The binder covered a surface of a bacterial methyltransferase type 11 domain-containing protein formed by one face of a helix and a neighbouring, largely looped segment. The helix presented a mix of nonpolar and charged side chains, while the loop offered hydrophobic patches and exposed backbone. All structures and binding effects described here were inferred by computation, and none was observed experimentally.

Target sequence: MKLHIGGKQPHPDWKILDIEARPEVDFVGNAANLEQFADDSIEMIYASHVLEHFYYNVNSELLCTLREWRRVLVPGGQLLISVPDLRTLCWLYLNPNLLPMERLHIMRMMFGGQLNEHDVHKVGLDVDILALYLGDAGFQAYEQVIEFNMFQDASSLRLMDTLISLNVIAIK

Starting binder sequence: MFSYEYLYAVFMRALERSGDLSEGFRALQEALERAEEEEGASPEEVFERVLEVIDEVERRYGI

Modelled complex:
């Protein structure tokens, strides 16, 4: 089984987990708690713009979530993550040629759109910081990629011809 | 008049063709400038439309 955490697009090869019950959602639940899934049971996890919503300090939520995602993956299984790339967003934010509305949008990618109470970003990640958390969670290896080419979502979007997401494949 | 629906469509056409949010924002900026010049849209009305467009783009792409 392949699990799409926070997915909105049905796909014949992927099951969707989301906190909201919707017709396309196969599993209703919190992404931080995958207790409904057995150890070593999932071939791949795809999570686009999900991880930044966890507390990096309160109850070690970010680390514990990554450990839970690793727990359910088969040995050699893959975690495909996309998050806002904080280093790139900072570099873009400082660009004097940005329109004020572009800077506003970058700010919202840093702190969340806050369209509801869950839409708050609690951590900013770059590849080095993400790698520290992946290593501490017990992932054996990781690779940064340009895009996953599977879903139409934020993972492939650019701003000023610059990819705004950090895209990583981690190996259990 | 510069309705939310028109402005969102302008943004999305440019974004979908390019994959680049700046192309969406440039197209939006042009449409808003015309609304200010031709229809007398106030700064407050312009800002509200920008927020509405951004909100929907974020919902659509999961930003």
């Amino acid at each position: 089984m392949k699990l799409h955490i926070g997915g909105k697009q049905p796909h014949p090869d992927w099951k969707i987990l989301d906190i909201e019950a919707r017709p396309e959602v196969d599993f209703v639940g919190n992404a931080a708690n995958l207790e409904q899934f057995a150890d070593d049971s999932i071939e791949m996890i795809y999570a686009s713009h999900v991880l930044e919503h966890f507390y990096y300090n309160v109850n070690s939520e970010l680390l514990c979530t990554l450990r839970e995602w690793r727990r359910v993956l088969v040995p050699g299984g893959q975690l495909l993550i996309s998050v806002p790339d904080l280093r790139t967003l900072c570099w873009l934010y400082l660009n004097p040629n940005l329109l004020p509305m572009e800077r506003l949008h970058i700010m919202r990618m840093m702190f969340g759109g806050q369209l509801n109470e869950h839409d708050v970003h609690k951590v900013g990640l770059d590849v080095d910081i993400l790698a520290l958390y992946l290593g501490d969670a017990g992932f054996q290896a990781y690779e940064q990629v340009i895009e996953f080419n599977m879903f139409q979502d934020a993972s492939s979007l650019r701003l000023m011809d610059t990819l705004i997401s950090l895209n990583v494949i981690a190996i259990k | 008049m510069f309705s939310y629906e028109y402005l969102y469509a302008v943004f999305m056409r440019a974004l979908e063709r390019s994959g680049d949010l700046s192309e969406g924002f440039r197209a939006l900026q042009e449409a808003l400038e015309r609304a200010e010049e031709e229809e007398g849209a106030s700064p407050e009305e312009v800002f509200e439309r920008v927020l509405e467009v951004i909100d929907e783009v974020e919902r659509r792409y999961g930003i």

The binder was a 63-residue, three-helix miniprotein. Its second helix and the loop before it met target residues 157–161 and the region around target Met101. Its third helix ran past target His105 and Arg108 toward Ala154. Each candidate was built on and compared with the baseline, the best design up to that point.

Candidate 1, Y4F/F25H/Q29N, left predicted affinity essentially unchanged. Position 4, in the first helix, had no stable target contact with either side chain. In the second helix, His25 kept the contacts of Phe25 with target Met101 and Glu102 and formed a hydrogen bond to target His105, while the shorter Asn29 lost target Leu99 and Met101. Gain and loss may have cancelled. The starting design remained the baseline.

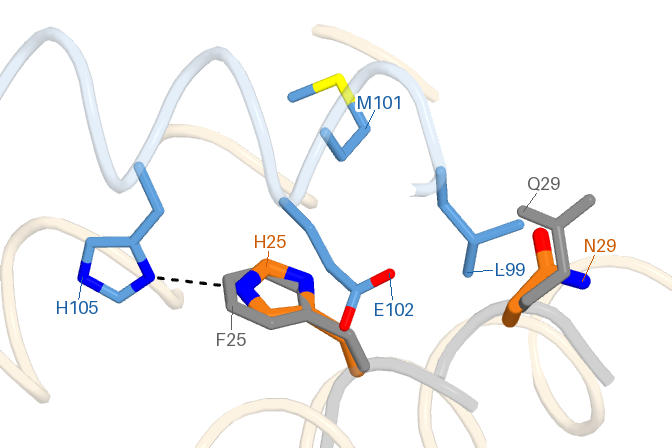
F25H and Q29N beside target Leu99, Met101, Glu102 and His105, with old side chains gray, new ones orange and target residues blue. Only one of the repeated predictions is pictured each time, with dashes for its possible hydrogen bonds; a bond that most other predictions lack is treated as absent in the text.

Candidate 2, D55Y/Y61W, was predicted to weaken binding. Both sites lay in the third helix. Tyr55 still touched target Leu115 and rested against target Arg108, but the salt bridge from Asp55 was gone, with no polar bond in its place. Trp61 preserved the contacts of Tyr61 with target Asp153, Ala154 and Leu157 and added Gln152. Position 55 thus seemed the likelier cause, and the baseline stood.

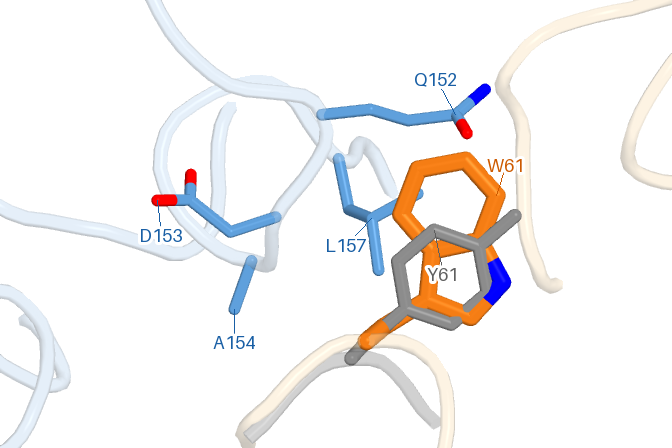
Y61W near target Gln152, Asp153, Ala154 and Leu157.

Predicted affinity decreased with candidate 3, F47V/R59K/Y61W, all in the third helix. Phe47 had only grazed target Leu104, and Val47 made no lasting contact. Lys59 touched target Leu115 as Arg59 had, and Trp61 again reached target Gln152. Binder Ile63 replaced Ile54 against target His105. These small changes did not clearly explain the result, and the candidate was dropped.

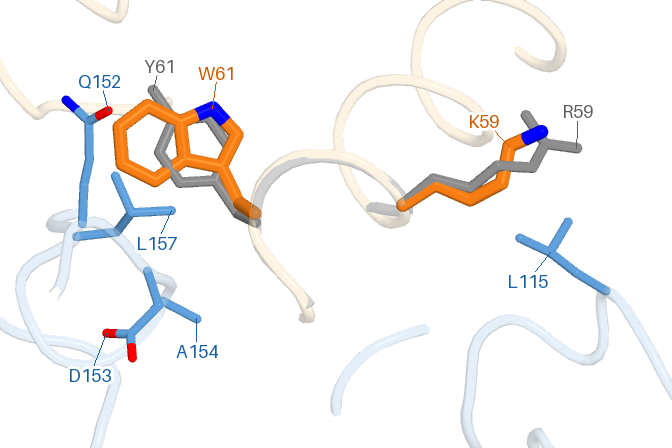
Y61W and R59K with target Leu115, Gln152, Asp153, Ala154 and Leu157.

Candidate 4, D20Y/Q29L/I54Q, was predicted to impair binding severely, and no reliable bound arrangement emerged. In the baseline, Asp20, in the loop before the second helix, had hydrogen-bonded to the backbone of target Met160 and Asp161. Gln29 had touched target Leu99 and Met101, and Ile54, in the third helix, had lain against target Leu104, His105 and Arg108. Replacing the compact hydrogen-bond acceptor or making position 54 polar could each have been costly. None of the substitutions was kept.

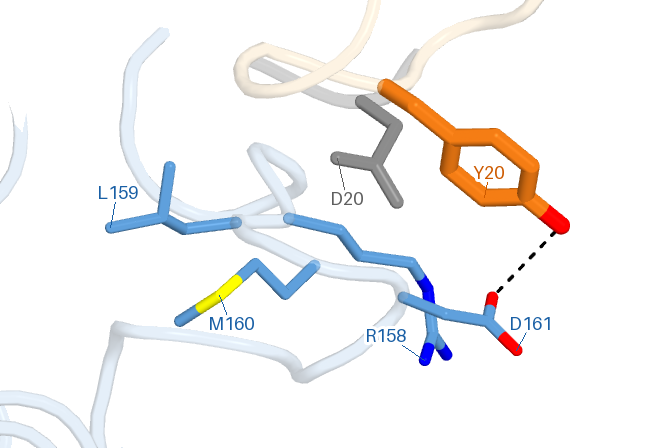
D20Y beside target Arg158, Leu159, Met160 and Asp161.

For candidate 5, D20E/L21M/E58D, predicted affinity decreased. Glu20 retained the hydrogen bonds to the target backbone. Met21, at the start of the second helix, kept the contacts of Leu21 with target His105, Leu157 and Leu159 and added Arg158. In the third helix, Asp58 preserved the salt bridge to target Arg108 and hydrogen-bonded to His105. Little was visibly lost, though the longer, more flexible side chains at 20 and 21 may have been harder to hold in place. The baseline was retained.

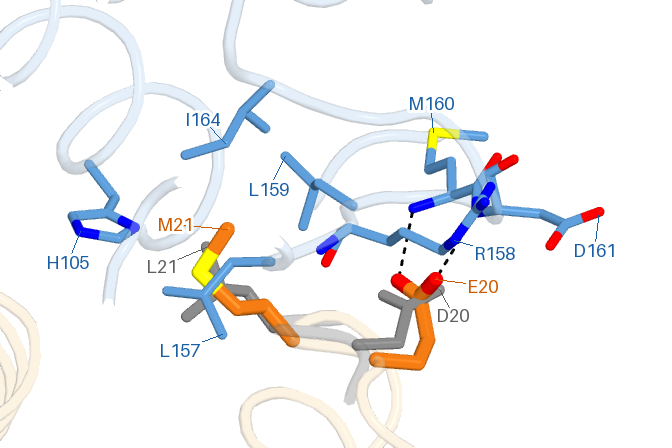
D20E and L21M with target His105, residues 157–161 and Ile164.

Candidate 6, L21W/F25L, was predicted to weaken binding greatly. Trp21 touched the same target residues as Leu21, but Leu25 no longer reached target His105. Nearby, binder Ser22, Leu28 and Gln29 lost contacts with target Met160, Met101 and Leu99, respectively. A bulky indole combined with the loss of the ring at 25 may have unseated the second helix, so both substitutions were discarded.

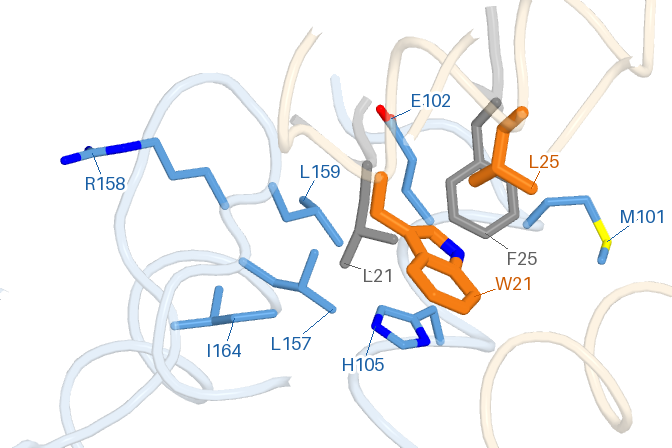
L21W and F25L near target Met101, Glu102, His105, Leu157 and Leu159.

Candidate 7, L21F/I54L/E58D, made little difference to predicted affinity. Phe21 and Leu54 reproduced the contacts of their predecessors, suggesting some latitude in hydrophobic shape. Asp58 kept the salt bridge to target Arg108 but lost contact with His105. Hydrogen bonds from binder Ser22 to target Glu102 and from binder Tyr61 to target Ala154 also disappeared, while binder Ile63 gained target His49. The baseline did not change.

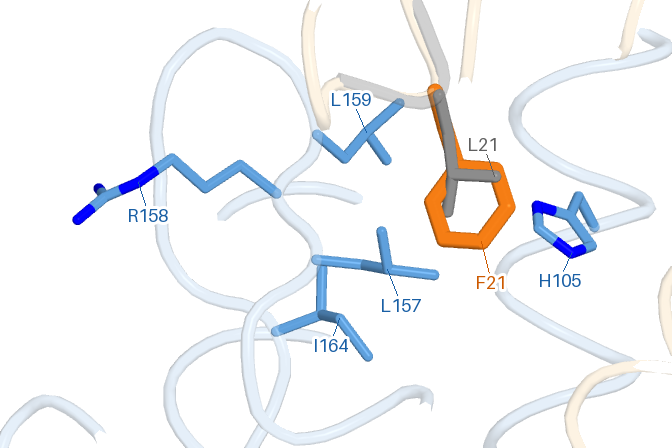
L21F among target His105, Leu157, Arg158, Leu159 and Ile164.

A large decrease in predicted affinity followed Y61Q/G62R in candidate 8. At the end of the third helix, Gln61 kept the backbone hydrogen bond to target Ala154 and the contact with Leu157, but lost Asp153. In the terminal loop, Gly62 had only brushed the target, whereas Arg62 lay against target Lys8. Losing a broad aromatic surface and bringing positive charges together were both plausible penalties. The candidate was set aside.

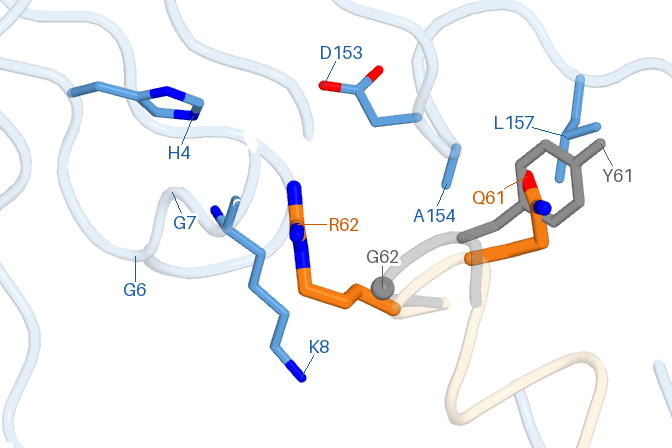
Y61Q and G62R near target Lys8, Asp153, Ala154 and Leu157.

Candidate 9, F25H/I54L/D55N, was predicted to strengthen binding. His25 kept all the partners of Phe25 and hydrogen-bonded to target His105, so its imidazole supplied both a flat ring and a polar bond. Leu54 matched the contacts of Ile54. Asn55 exchanged the salt bridge to target Arg108 for a hydrogen bond and still touched Leu115, suggesting that a charge was unnecessary there. F25H and I54L had each appeared in neutral candidates, so the gain could not be assigned to one substitution. All three entered the new baseline.

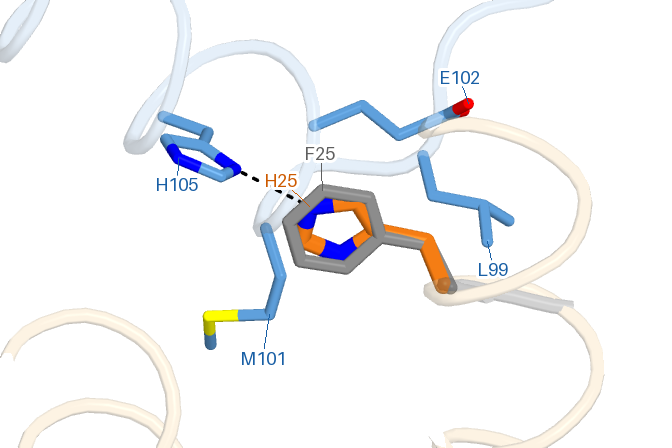
F25H beside target Leu99, Met101, Glu102 and His105.

With candidate 10, L7N/E58D, predicted affinity increased. Position 7, in the first helix, had no stable target contact before or after. Glu58 had formed a salt bridge with target Arg108 and reached Gly113 and Leu115, but sat near the like-charged target Asp119. The shorter Asp58 kept the bridge, avoided Asp119 and hydrogen-bonded to target His105. Binder Phe47 and Leu51 took over target Leu104 from Leu54, which also lost Arg108. Reduced repulsion may have helped, although E58D had brought no gain in earlier combinations and L7N was never tried alone. Both were carried into the baseline.

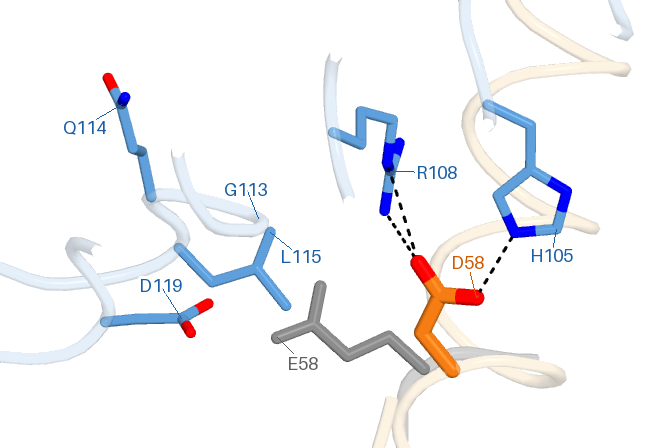
E58D with target His105, Arg108, Gly113, Leu115 and Asp119.

Candidate 11, D20E/H25N, was predicted to impair binding sharply and yielded no dependable complex. It lengthened the side chain that had bonded to the backbone of target Met160 and Asp161, and removed the ring that had met target Met101, Glu102 and His105. Glu20 had been compatible with docking in candidate 5, which cast some suspicion on Asn25 or the pairing. The baseline was kept.

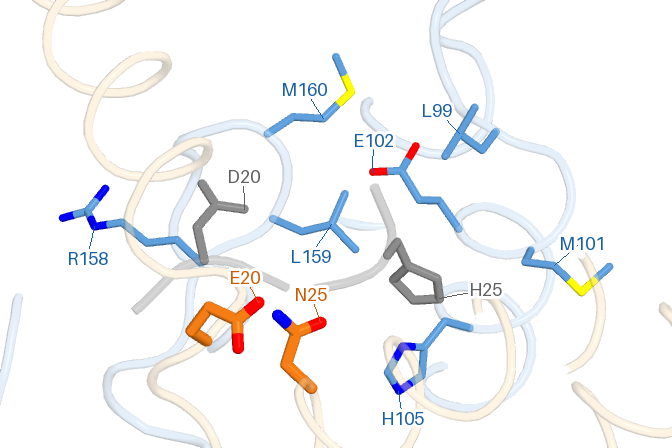
D20E and H25N overlaid on the baseline pose, near target Met101, Glu102, His105 and residues 158–160.

Predicted affinity decreased steeply for candidate 12, R59P/Y61R, which could not be placed on the target with confidence. Arg59 had made only glancing contact with target Lys8, but proline lacks a backbone amide hydrogen and probably disrupted the third helix. Arg61 replaced the ring that had covered target Gln152, Asp153 and Leu157. Neither substitution was retained.

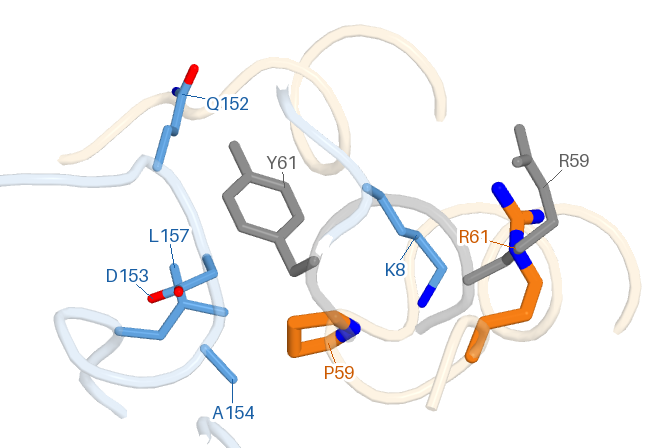
Y61R and R59P superimposed on the baseline pose, with target Lys8, Gln152, Asp153, Ala154 and Leu157.

Candidate 13, S22H/H25N, was predicted to weaken binding substantially. In the second helix, His22 still bonded to target Glu102 but lost the hydrogen bond Ser22 had made to the target Met160 backbone. Asn25 lost target His105, as did binder Leu21, and the backbone bond between binder Gly19 and target Arg158 disappeared. This region appeared to suit a small residue at 22 and a ring at 25, and the baseline stayed in place.

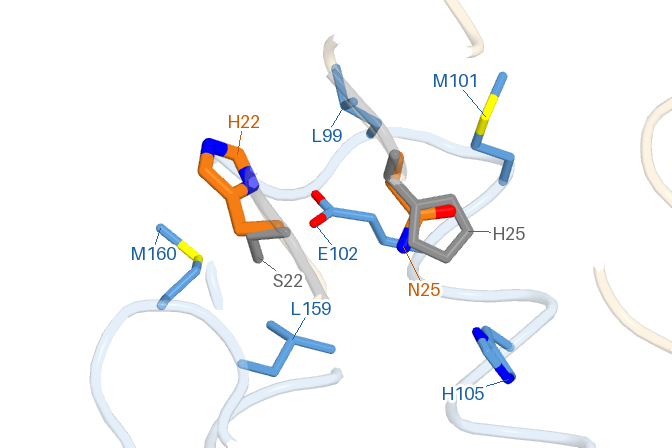
H25N and S22H near target Met101, Glu102, His105, Leu159 and Met160.

Predicted affinity held roughly steady in candidate 14, L21I/Y61W. Ile21 lost target His105 but kept Leu157, Leu159 and the backbone bond to Arg158. Trp61 matched the contacts of Tyr61. Its tolerance here suggested that the accompanying substitutions mattered more in candidates 2 and 3, although the background differed. The baseline was not replaced.

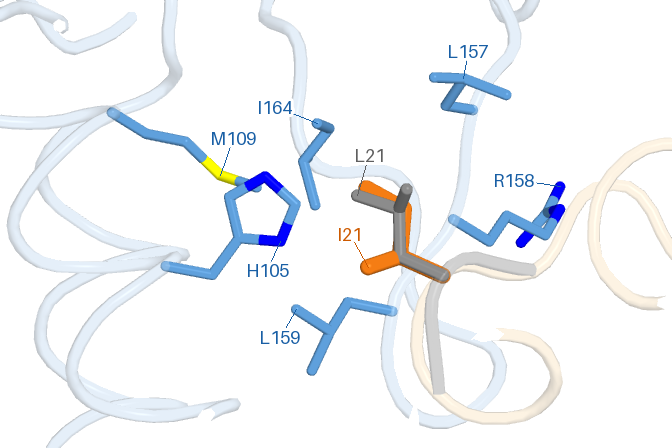
L21I with target His105, Met109, Leu157, Arg158, Leu159 and Ile164.

Candidate 15, E30A/E36M, had no appreciable predicted effect on binding. Both positions lay in the second helix, and neither engaged the target consistently before or after. Removing these charges away from the interface seemed to matter little, and the substitutions were not adopted.

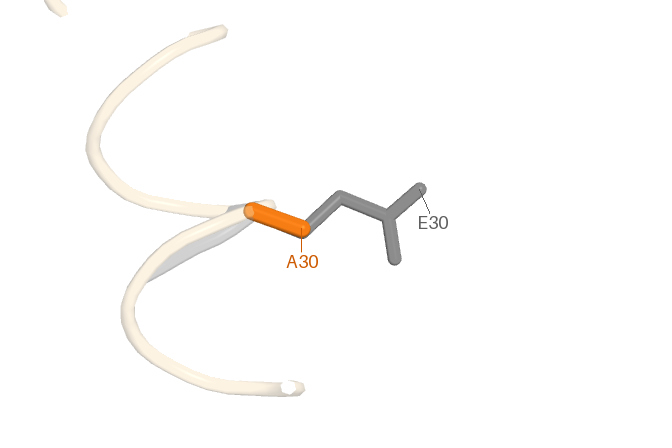
E30A, with no target residue close enough to be drawn.

Candidate 16, Q29I/D58Q, was predicted to impair binding. Ile29 added target Met101 to the existing Leu99 contact. Gln58 touched target Gly113 and Leu115 and hydrogen-bonded to Asp119, but gave up the Arg108 salt bridge and the His105 hydrogen bond. The new contacts probably did not make up for the lost charge pair, and the baseline remained.

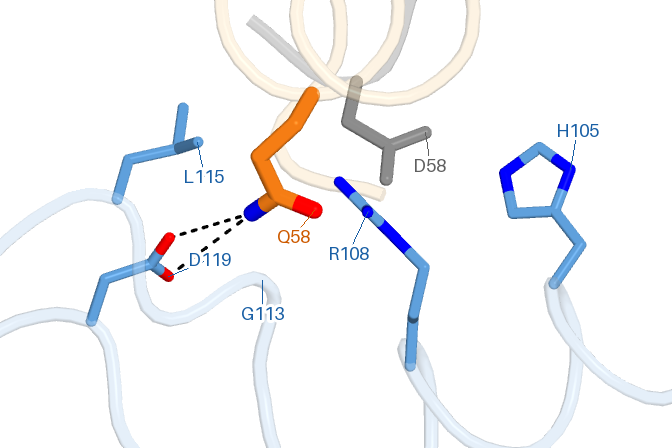
D58Q among target His105, Arg108, Gly113, Leu115 and Asp119.

For candidate 17, F47Y/G62S/I63Q, predicted affinity decreased markedly, and the binder shifted on the target. Tyr47 lost the contacts of Phe47 with target Met101 and Leu104, and Ser62 made no stable contact. At the binder's C terminus, Gln63 abandoned target Met109 and Leu157, which Ile63 had covered, and bonded to the backbone of target Gly6. Adding polarity at these hydrophobic contacts may have caused the shift. The candidate was not kept.

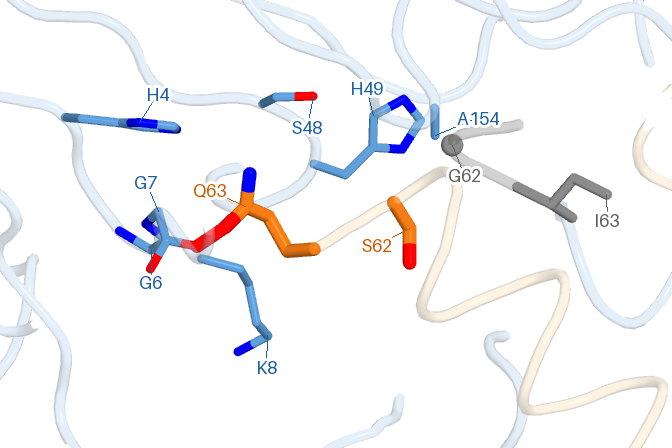
I63Q and G62S near target Gly6, Lys8, His49 and Ala154, with the old binder overlaid on the new pose.

The best design overall was candidate 10, carrying L7N/F25H/I54L/D55N/E58D relative to the start. It was predicted to bind more strongly than the starting binder, with a confidently modelled interface.

Final binder sequence: MFSYEYNYAVFMRALERSGDLSEGHRALQEALERAEEEEGASPEEVFERVLEVLNEVDRRYGI

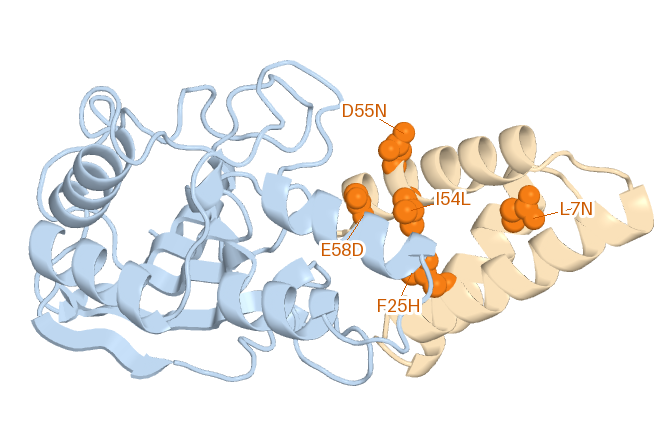
The final complex, with the target pale blue, the binder pale orange and side chains differing from the start as orange spheres.

Because substitutions were always combined, the preferences at single positions remained inferences. Against the target's 157–161 loop, the predictions favored backbone hydrogen bonds from binder Gly19 and Leu21, supported by the short polar side chains of Asp20 and Ser22. Position 21 suited a moderate hydrophobic residue, with Leu, Ile and Phe tolerated. Along the target helix, they favored a ring at binder position 25, with His able to bond to target His105, and nonpolar residues at 47, 50, 51 and 54 over target Met101, Leu104 and His105. Target Arg108 was best served by a small polar partner at 55 and an acid at 58, where Asp stayed clear of target Asp119. At the binder's end, they favored an aromatic residue at 61, Gly at 62 and a hydrophobic residue at 63 against target Met109 and Leu157.

The predictions argued against enlarging binder positions 20 or 22, placing Trp at 21, removing the ring at 25 or 61, or neutralizing 58. They also disfavored proline in the third helix, a positive charge beside target Lys8, and polar replacements at 47, 54 or 63.